Designing an antibody Fv against a HicA family toxin

The target is the HicA family toxin component of a toxin-antitoxin system from Anaerococcus.

Target sequence: MTNDTIYGTIIAGGEKYLTKKDKLIKKMKTNPNNISPDEIEKVLEWEGFERRKSNAGSHKVFKRKSDGKVFNLVLARNPVKKYQVEDLLKILDGED

Starting Fv, numbered sequentially along each of its heavy and light chains: VH: QVQLQQSGAELVRPGTSVKMSCKAAGYHFEHYPNGWIKQRPGHGLEWIGDIFLVEGKINYNEKFKVKATLTADTSSVTAYMQLSSLTSEDSAIYYCTREDPSLRRYWGQGTLVTVSA VL: DIVMTQSPSSLAMSVGQKVTLSCKSSQSLSDDDGDDAWVAWYQQKPGQSPKMLVYFLSNRNSGVPDRFIGSGSGTDFTLTISSVQAEDLADYFCQQYYSSTLTFGAGTKLELK

All structures and effects described here come from computation, not from experiment.

Problem: What do light W38Y and light S100G do to the starting design?

Solution: The variant is a better predicted binder and becomes the parent, the design on which further mutations are made. Light Y38 keeps the tryptophan's contacts with target S54 and V61, and also meets target K53 and hydrogen bonds to its backbone. Light position 100 has no steady contact before or after. The smaller ring may fit better, but the two mutations are not tested apart.

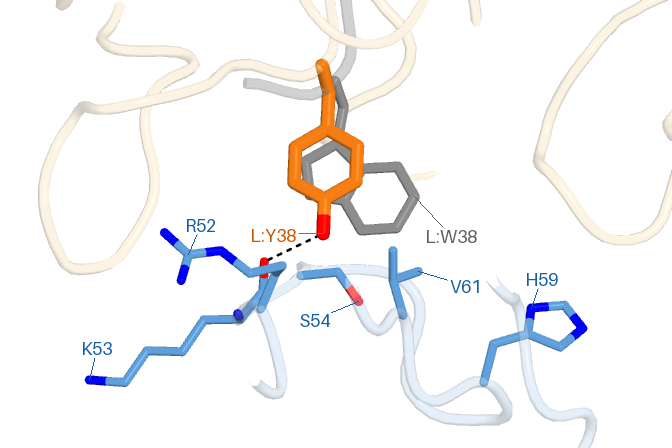
Light W38Y, with the old side chain in gray, the new one in orange, and target K53, S54 and V61 in blue. Throughout, dashed lines are the polar contacts of just the one model drawn; a bond that most other predictions lack is treated as absent in the text.

Problem: How does the parent respond to light D33G with light S99A?

Solution: The score is about level, and the parent stays. Glycine gives up a salt bridge to target R52, while light position 99 trades a glancing contact with target N55 for one with A56. The bridge seems dispensable, perhaps because light D31 and D36 also pair with that arginine.

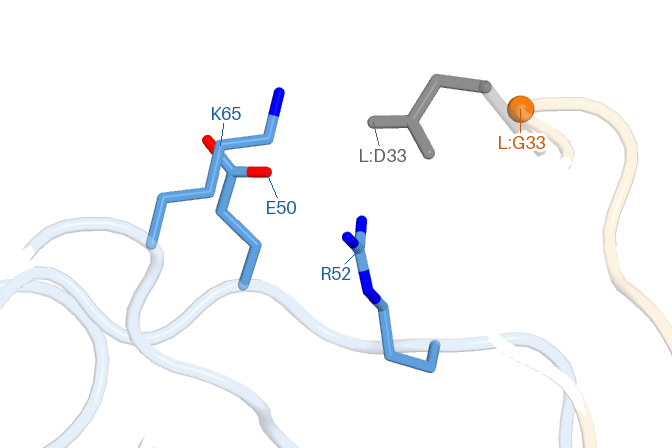
Light D33G beside target E50, R52 and K65.

Problem: What follows from light D33K with light F56E?

Solution: This variant is predicted to bind far more weakly. Light K33 switches its salt bridge from target R52 to E50. Light E56 pairs with target R52, but loses the ring's packing against target R52, V61, K63 and V70. The new charge pairs apparently cannot replace that broad nonpolar contact.

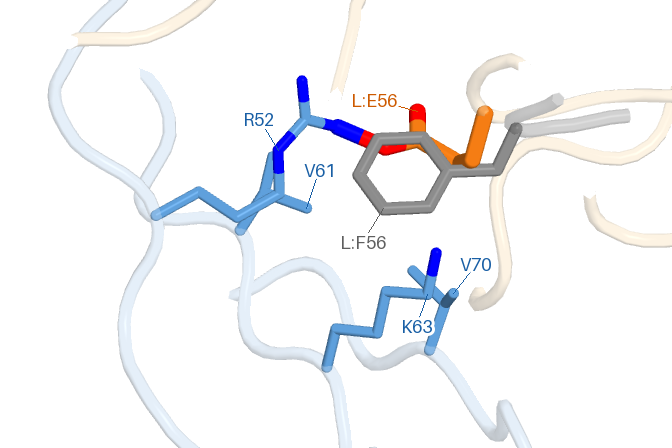
Light F56E among target R52, V61, K63 and V70.

Problem: How do light F56W and light N59F fare together?

Solution: They are far inferior by the score. In the parent, light F56 lies against the target and light N59 hydrogen bonds to the backbone of target G68. The variant cannot be placed reliably, so crowding by tryptophan and the loss of a hydrogen bond donor are only possible explanations.

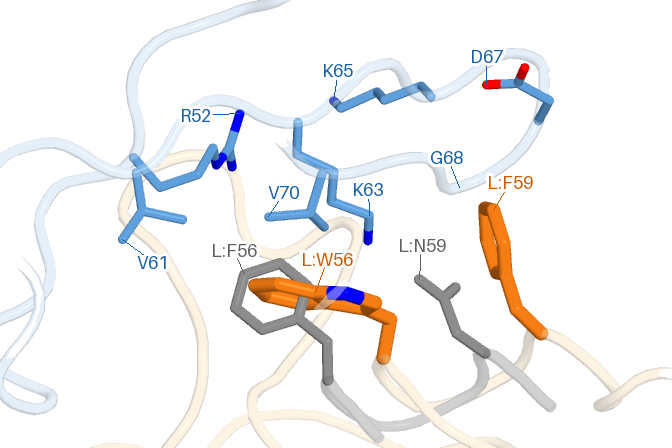
Light F56W and N59F near target R52, V61, K63, G68 and V70.

Problem: What is the effect of heavy H31E?

Solution: It makes a much poorer predicted binder. The histidine rests against target Y83, whereas the glutamate contacts target H59 and V74 and forms salt bridges with R77 and K81. Meanwhile heavy F52, heavy S102 and light F56 lose packing with target V74, V70 and V61, respectively. The new pairings seem to come at the expense of fit elsewhere.

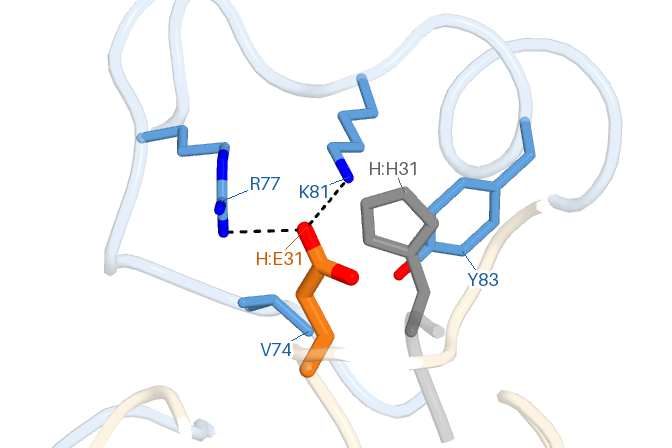
Heavy H31E with target V74, R77, K81 and Y83.

Problem: What happens with heavy L103R and light D32G?

Solution: Predicted binding is far weaker, and no dependable complex emerges. The mutations remove a leucine lying against target V61 and N72 and an aspartate paired with target K53. Both make the binder more positive opposite a basic surface, which may explain the result.

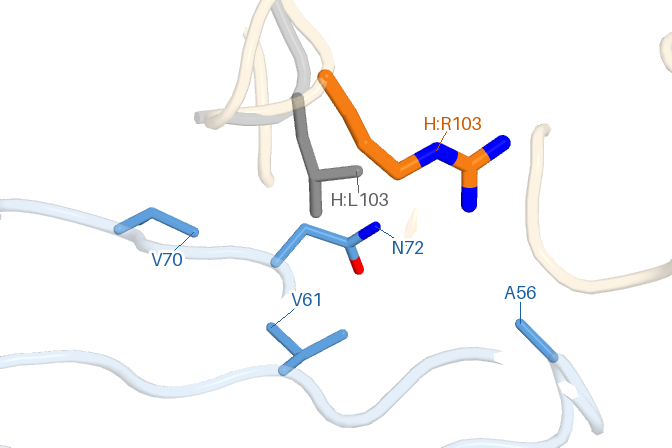
Heavy L103R near target V61, V70 and N72.

Problem: Where does light D32Y leave the design?

Solution: It is inferior to the parent by the score. Tyrosine still lies against target K53 but cannot form the aspartate's salt bridge. Light Y98 gains contact with the same lysine without making up the difference, which suggests that the charge matters here.

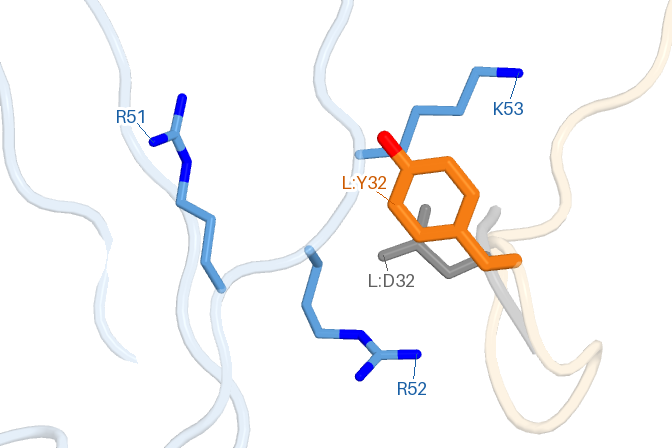
Light D32Y beside target R51, R52 and K53.

Problem: How does light F56I compare with the parent?

Solution: The variant is a poorer predicted binder. Isoleucine retains target V70 but loses R52, V61 and K63, and light N59 loses its bond to target G68. Being hydrophobic is apparently not enough: the position seems to need the reach and flat face of phenylalanine.

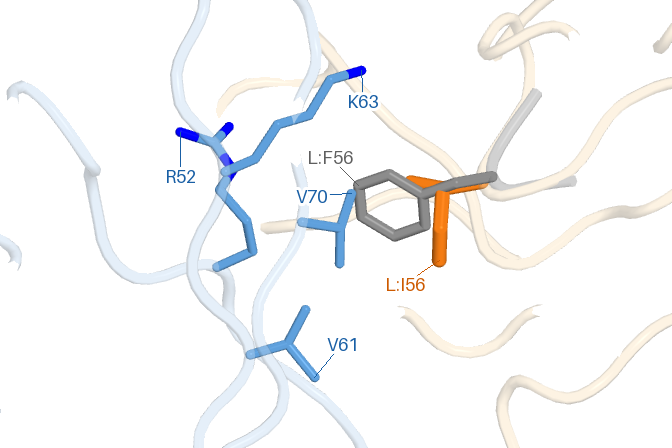
Light F56I among target R52, V61, K63 and V70.

Problem: What comes of light D31K with light N59H?

Solution: The pair is predicted to bind far more weakly. In the parent, light D31 touches target R52 and K53 and pairs with the arginine, while light N59 bonds to target G68. A lysine beside those basic residues plausibly repels them, but the variant's placement is too uncertain to show this.

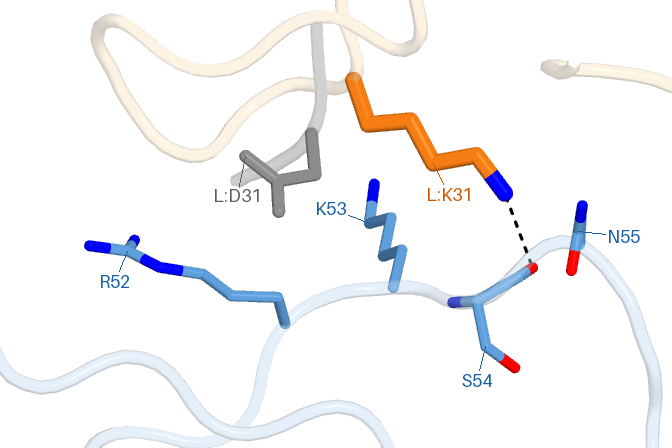
Light D31K near target R52, K53, S54 and N55.

Problem: What do heavy H31Y and heavy L103Y do?

Solution: The result is a much poorer predicted binder. Heavy Y31 still meets target Y83, and heavy Y103 still meets target V61 and N72. Light F56 slips off target R52, but the contacts do not explain so large a drop.

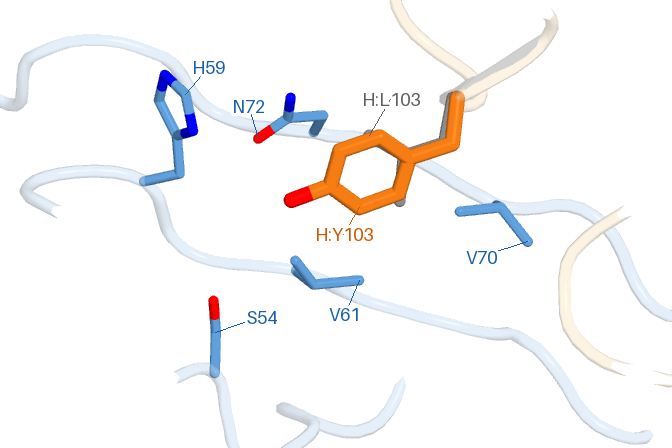
Heavy L103Y with target H59, V61, V70 and N72.

Problem: How does light Y38F fare?

Solution: Predicted binding is essentially unchanged, so the parent keeps its tyrosine. Phenylalanine loses the hydrogen bond to the backbone of target K53, yet keeps the packing and extends it to target R52. With salt bridges also gained elsewhere, the hydroxyl appears replaceable.

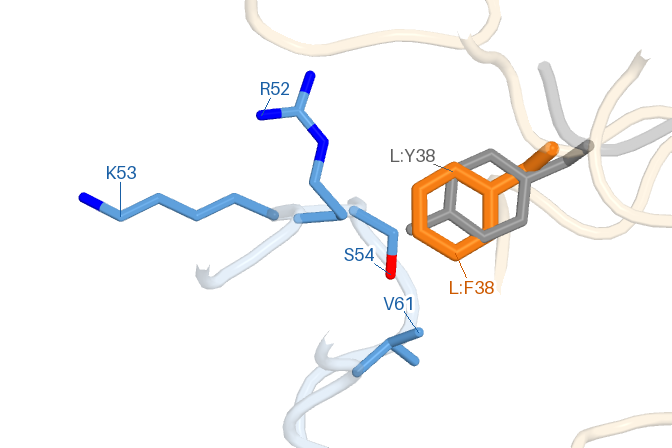
Light Y38F beside target R52, K53, S54 and V61.

Problem: What is the outcome of heavy R104N with light N59R?

Solution: By the score, this variant is far inferior. Heavy N104 loses a marginal contact with target D96. Light R59 keeps the bond to target G68 but brings a positive charge close to target K63. The Fv shifts, possibly from that repulsion, and heavy P101 and S102 lose their hydrogen bonds to the backbone of target N72 and V70.

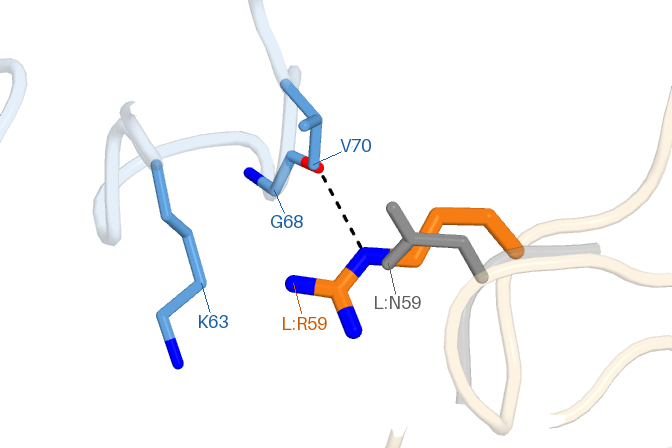
Light N59R near target K63, G68 and V70.

Problem: What happens when heavy H31Y accompanies light Y38W?

Solution: The variant is predicted to bind much more weakly. Heavy Y31 has no steady contact this time, so its link to target Y83 is gone. The restored tryptophan keeps target S54 and V61 but loses K53, and light D31 loses packing against target R52 and K53. Either mutation could contribute.

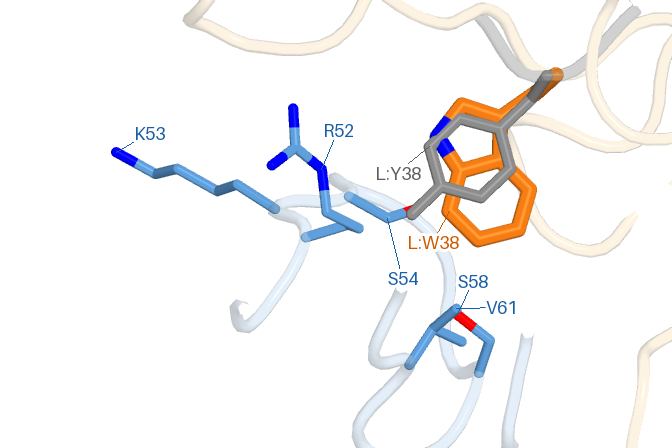
Light Y38W with target R52, K53, S54 and V61.

Problem: How does the parent take light D33E?

Solution: The two are about equal as predicted binders, and the parent stays. The longer glutamate only grazes target R52, where aspartate forms a salt bridge. As with glycine here, losing that bridge seems to cost little.

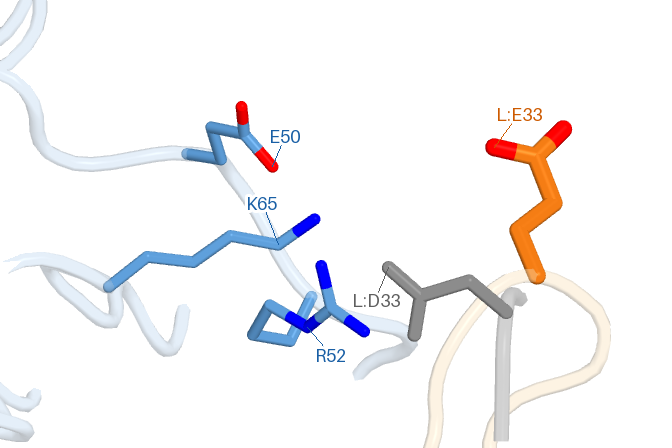
Light D33E beside target E50, R52 and K65.

Problem: What does heavy P101S do?

Solution: It is predicted to bind more tightly and becomes the new parent. In CDR-H3, serine preserves the proline's contacts with target F71 and D87 and its backbone hydrogen bond with target N72. It adds a hydrogen bond to target D87, which proline cannot donate and which probably explains the gain.

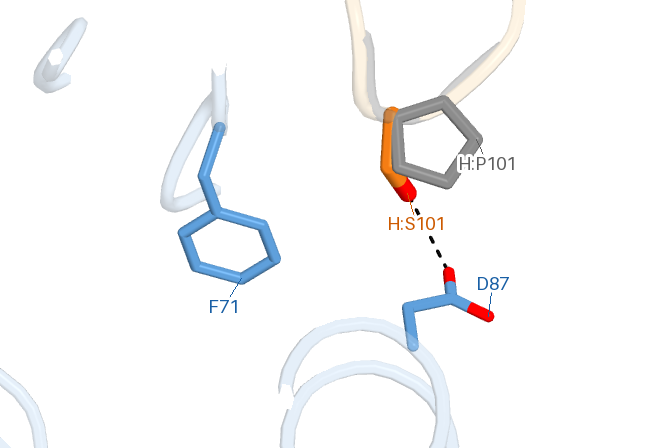
Heavy P101S with target F71 and D87.

Problem: How do heavy R104A and light Y98E fare?

Solution: They give a far poorer predicted binder, with no trustworthy placement. In the parent, heavy R104 only brushes target D96, while light Y98 lies against target K53 and N55 and hydrogen bonds with K53 and A56. The tyrosine has more to lose, though neither mutation is tested alone.

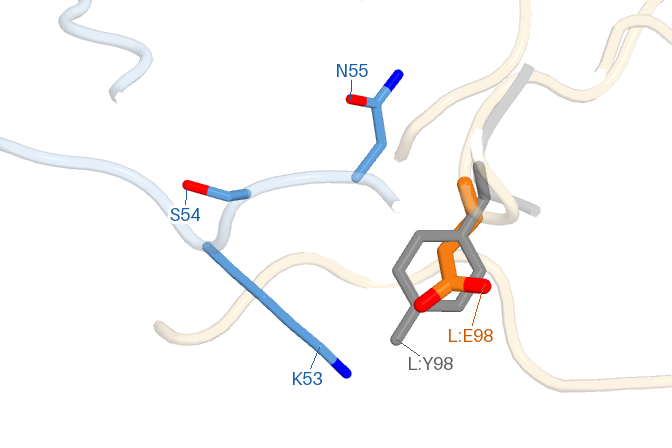
Light Y98E, laid onto the parent's pose, near target K53, S54 and N55.

Problem: What follows from heavy F52Y with heavy K57Y?

Solution: The variant is superior by the score, and both CDR-H2 mutations are kept. Heavy Y52 retains target V74 and now also rests against and hydrogen bonds to target H59. Heavy Y57 bonds to the same histidine, where lysine has no steady partner. Tyrosine hydroxyls suit histidine, which can donate or accept hydrogen bonds, but each mutation's share is unknown.

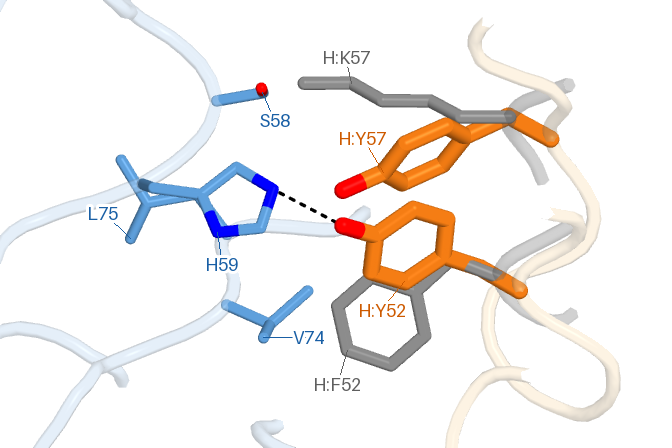
Heavy F52Y and K57Y near target H59 and V74, with the parent laid onto the variant's pose.

This last variant is the best overall and a far better predicted binder than the start, with a confidently modelled interface. It carries light W38Y and S100G and heavy P101S, F52Y and K57Y.

Final Fv: VH: QVQLQQSGAELVRPGTSVKMSCKAAGYHFEHYPNGWIKQRPGHGLEWIGDIYLVEGYINYNEKFKVKATLTADTSSVTAYMQLSSLTSEDSAIYYCTREDSSLRRYWGQGTLVTVSA VL: DIVMTQSPSSLAMSVGQKVTLSCKSSQSLSDDDGDDAYVAWYQQKPGQSPKMLVYFLSNRNSGVPDRFIGSGSGTDFTLTISSVQAEDLADYFCQQYYSGTLTFGAGTKLELK

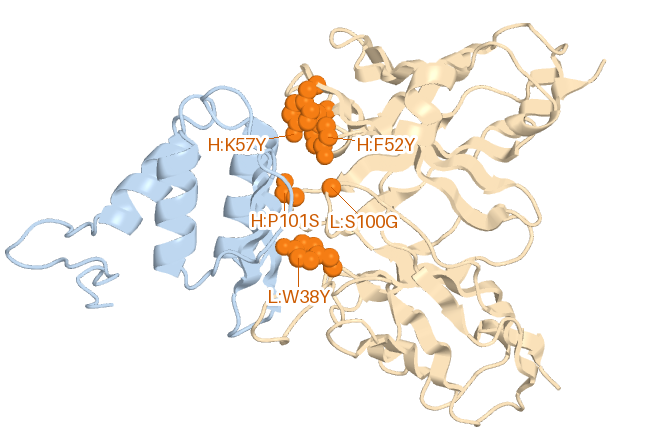
The final complex, with the target in pale blue, the binder in pale orange, and side chains that differ from the start as orange spheres.

For this target, the predictions favor an acidic CDR-L1 facing target R52, K53, K63 and K65. Light D31 and D36 form salt bridges there, and light D32 is preferred to tyrosine, although its own bridge is absent from the final model. Light position 33 tolerates glycine or glutamate. Around target V61, the favored side chains are tyrosine or phenylalanine at light 38, phenylalanine at light 56 and leucine at heavy 103.

The predictions also favor hydrogen bonds added without losing packing: serine at heavy 101 for target D87, and the tyrosine pair at heavy 52 and 57 for target H59. They support keeping heavy H31 against target Y83, light N59 at target G68, light Y98 by target K53, and the CDR-H3 bonds to the target backbone. They disfavor trading ring contacts for salt bridges. Judging from paired mutations only, they also disfavor new positive charges beside the basic patch and bulkier residues around target V61.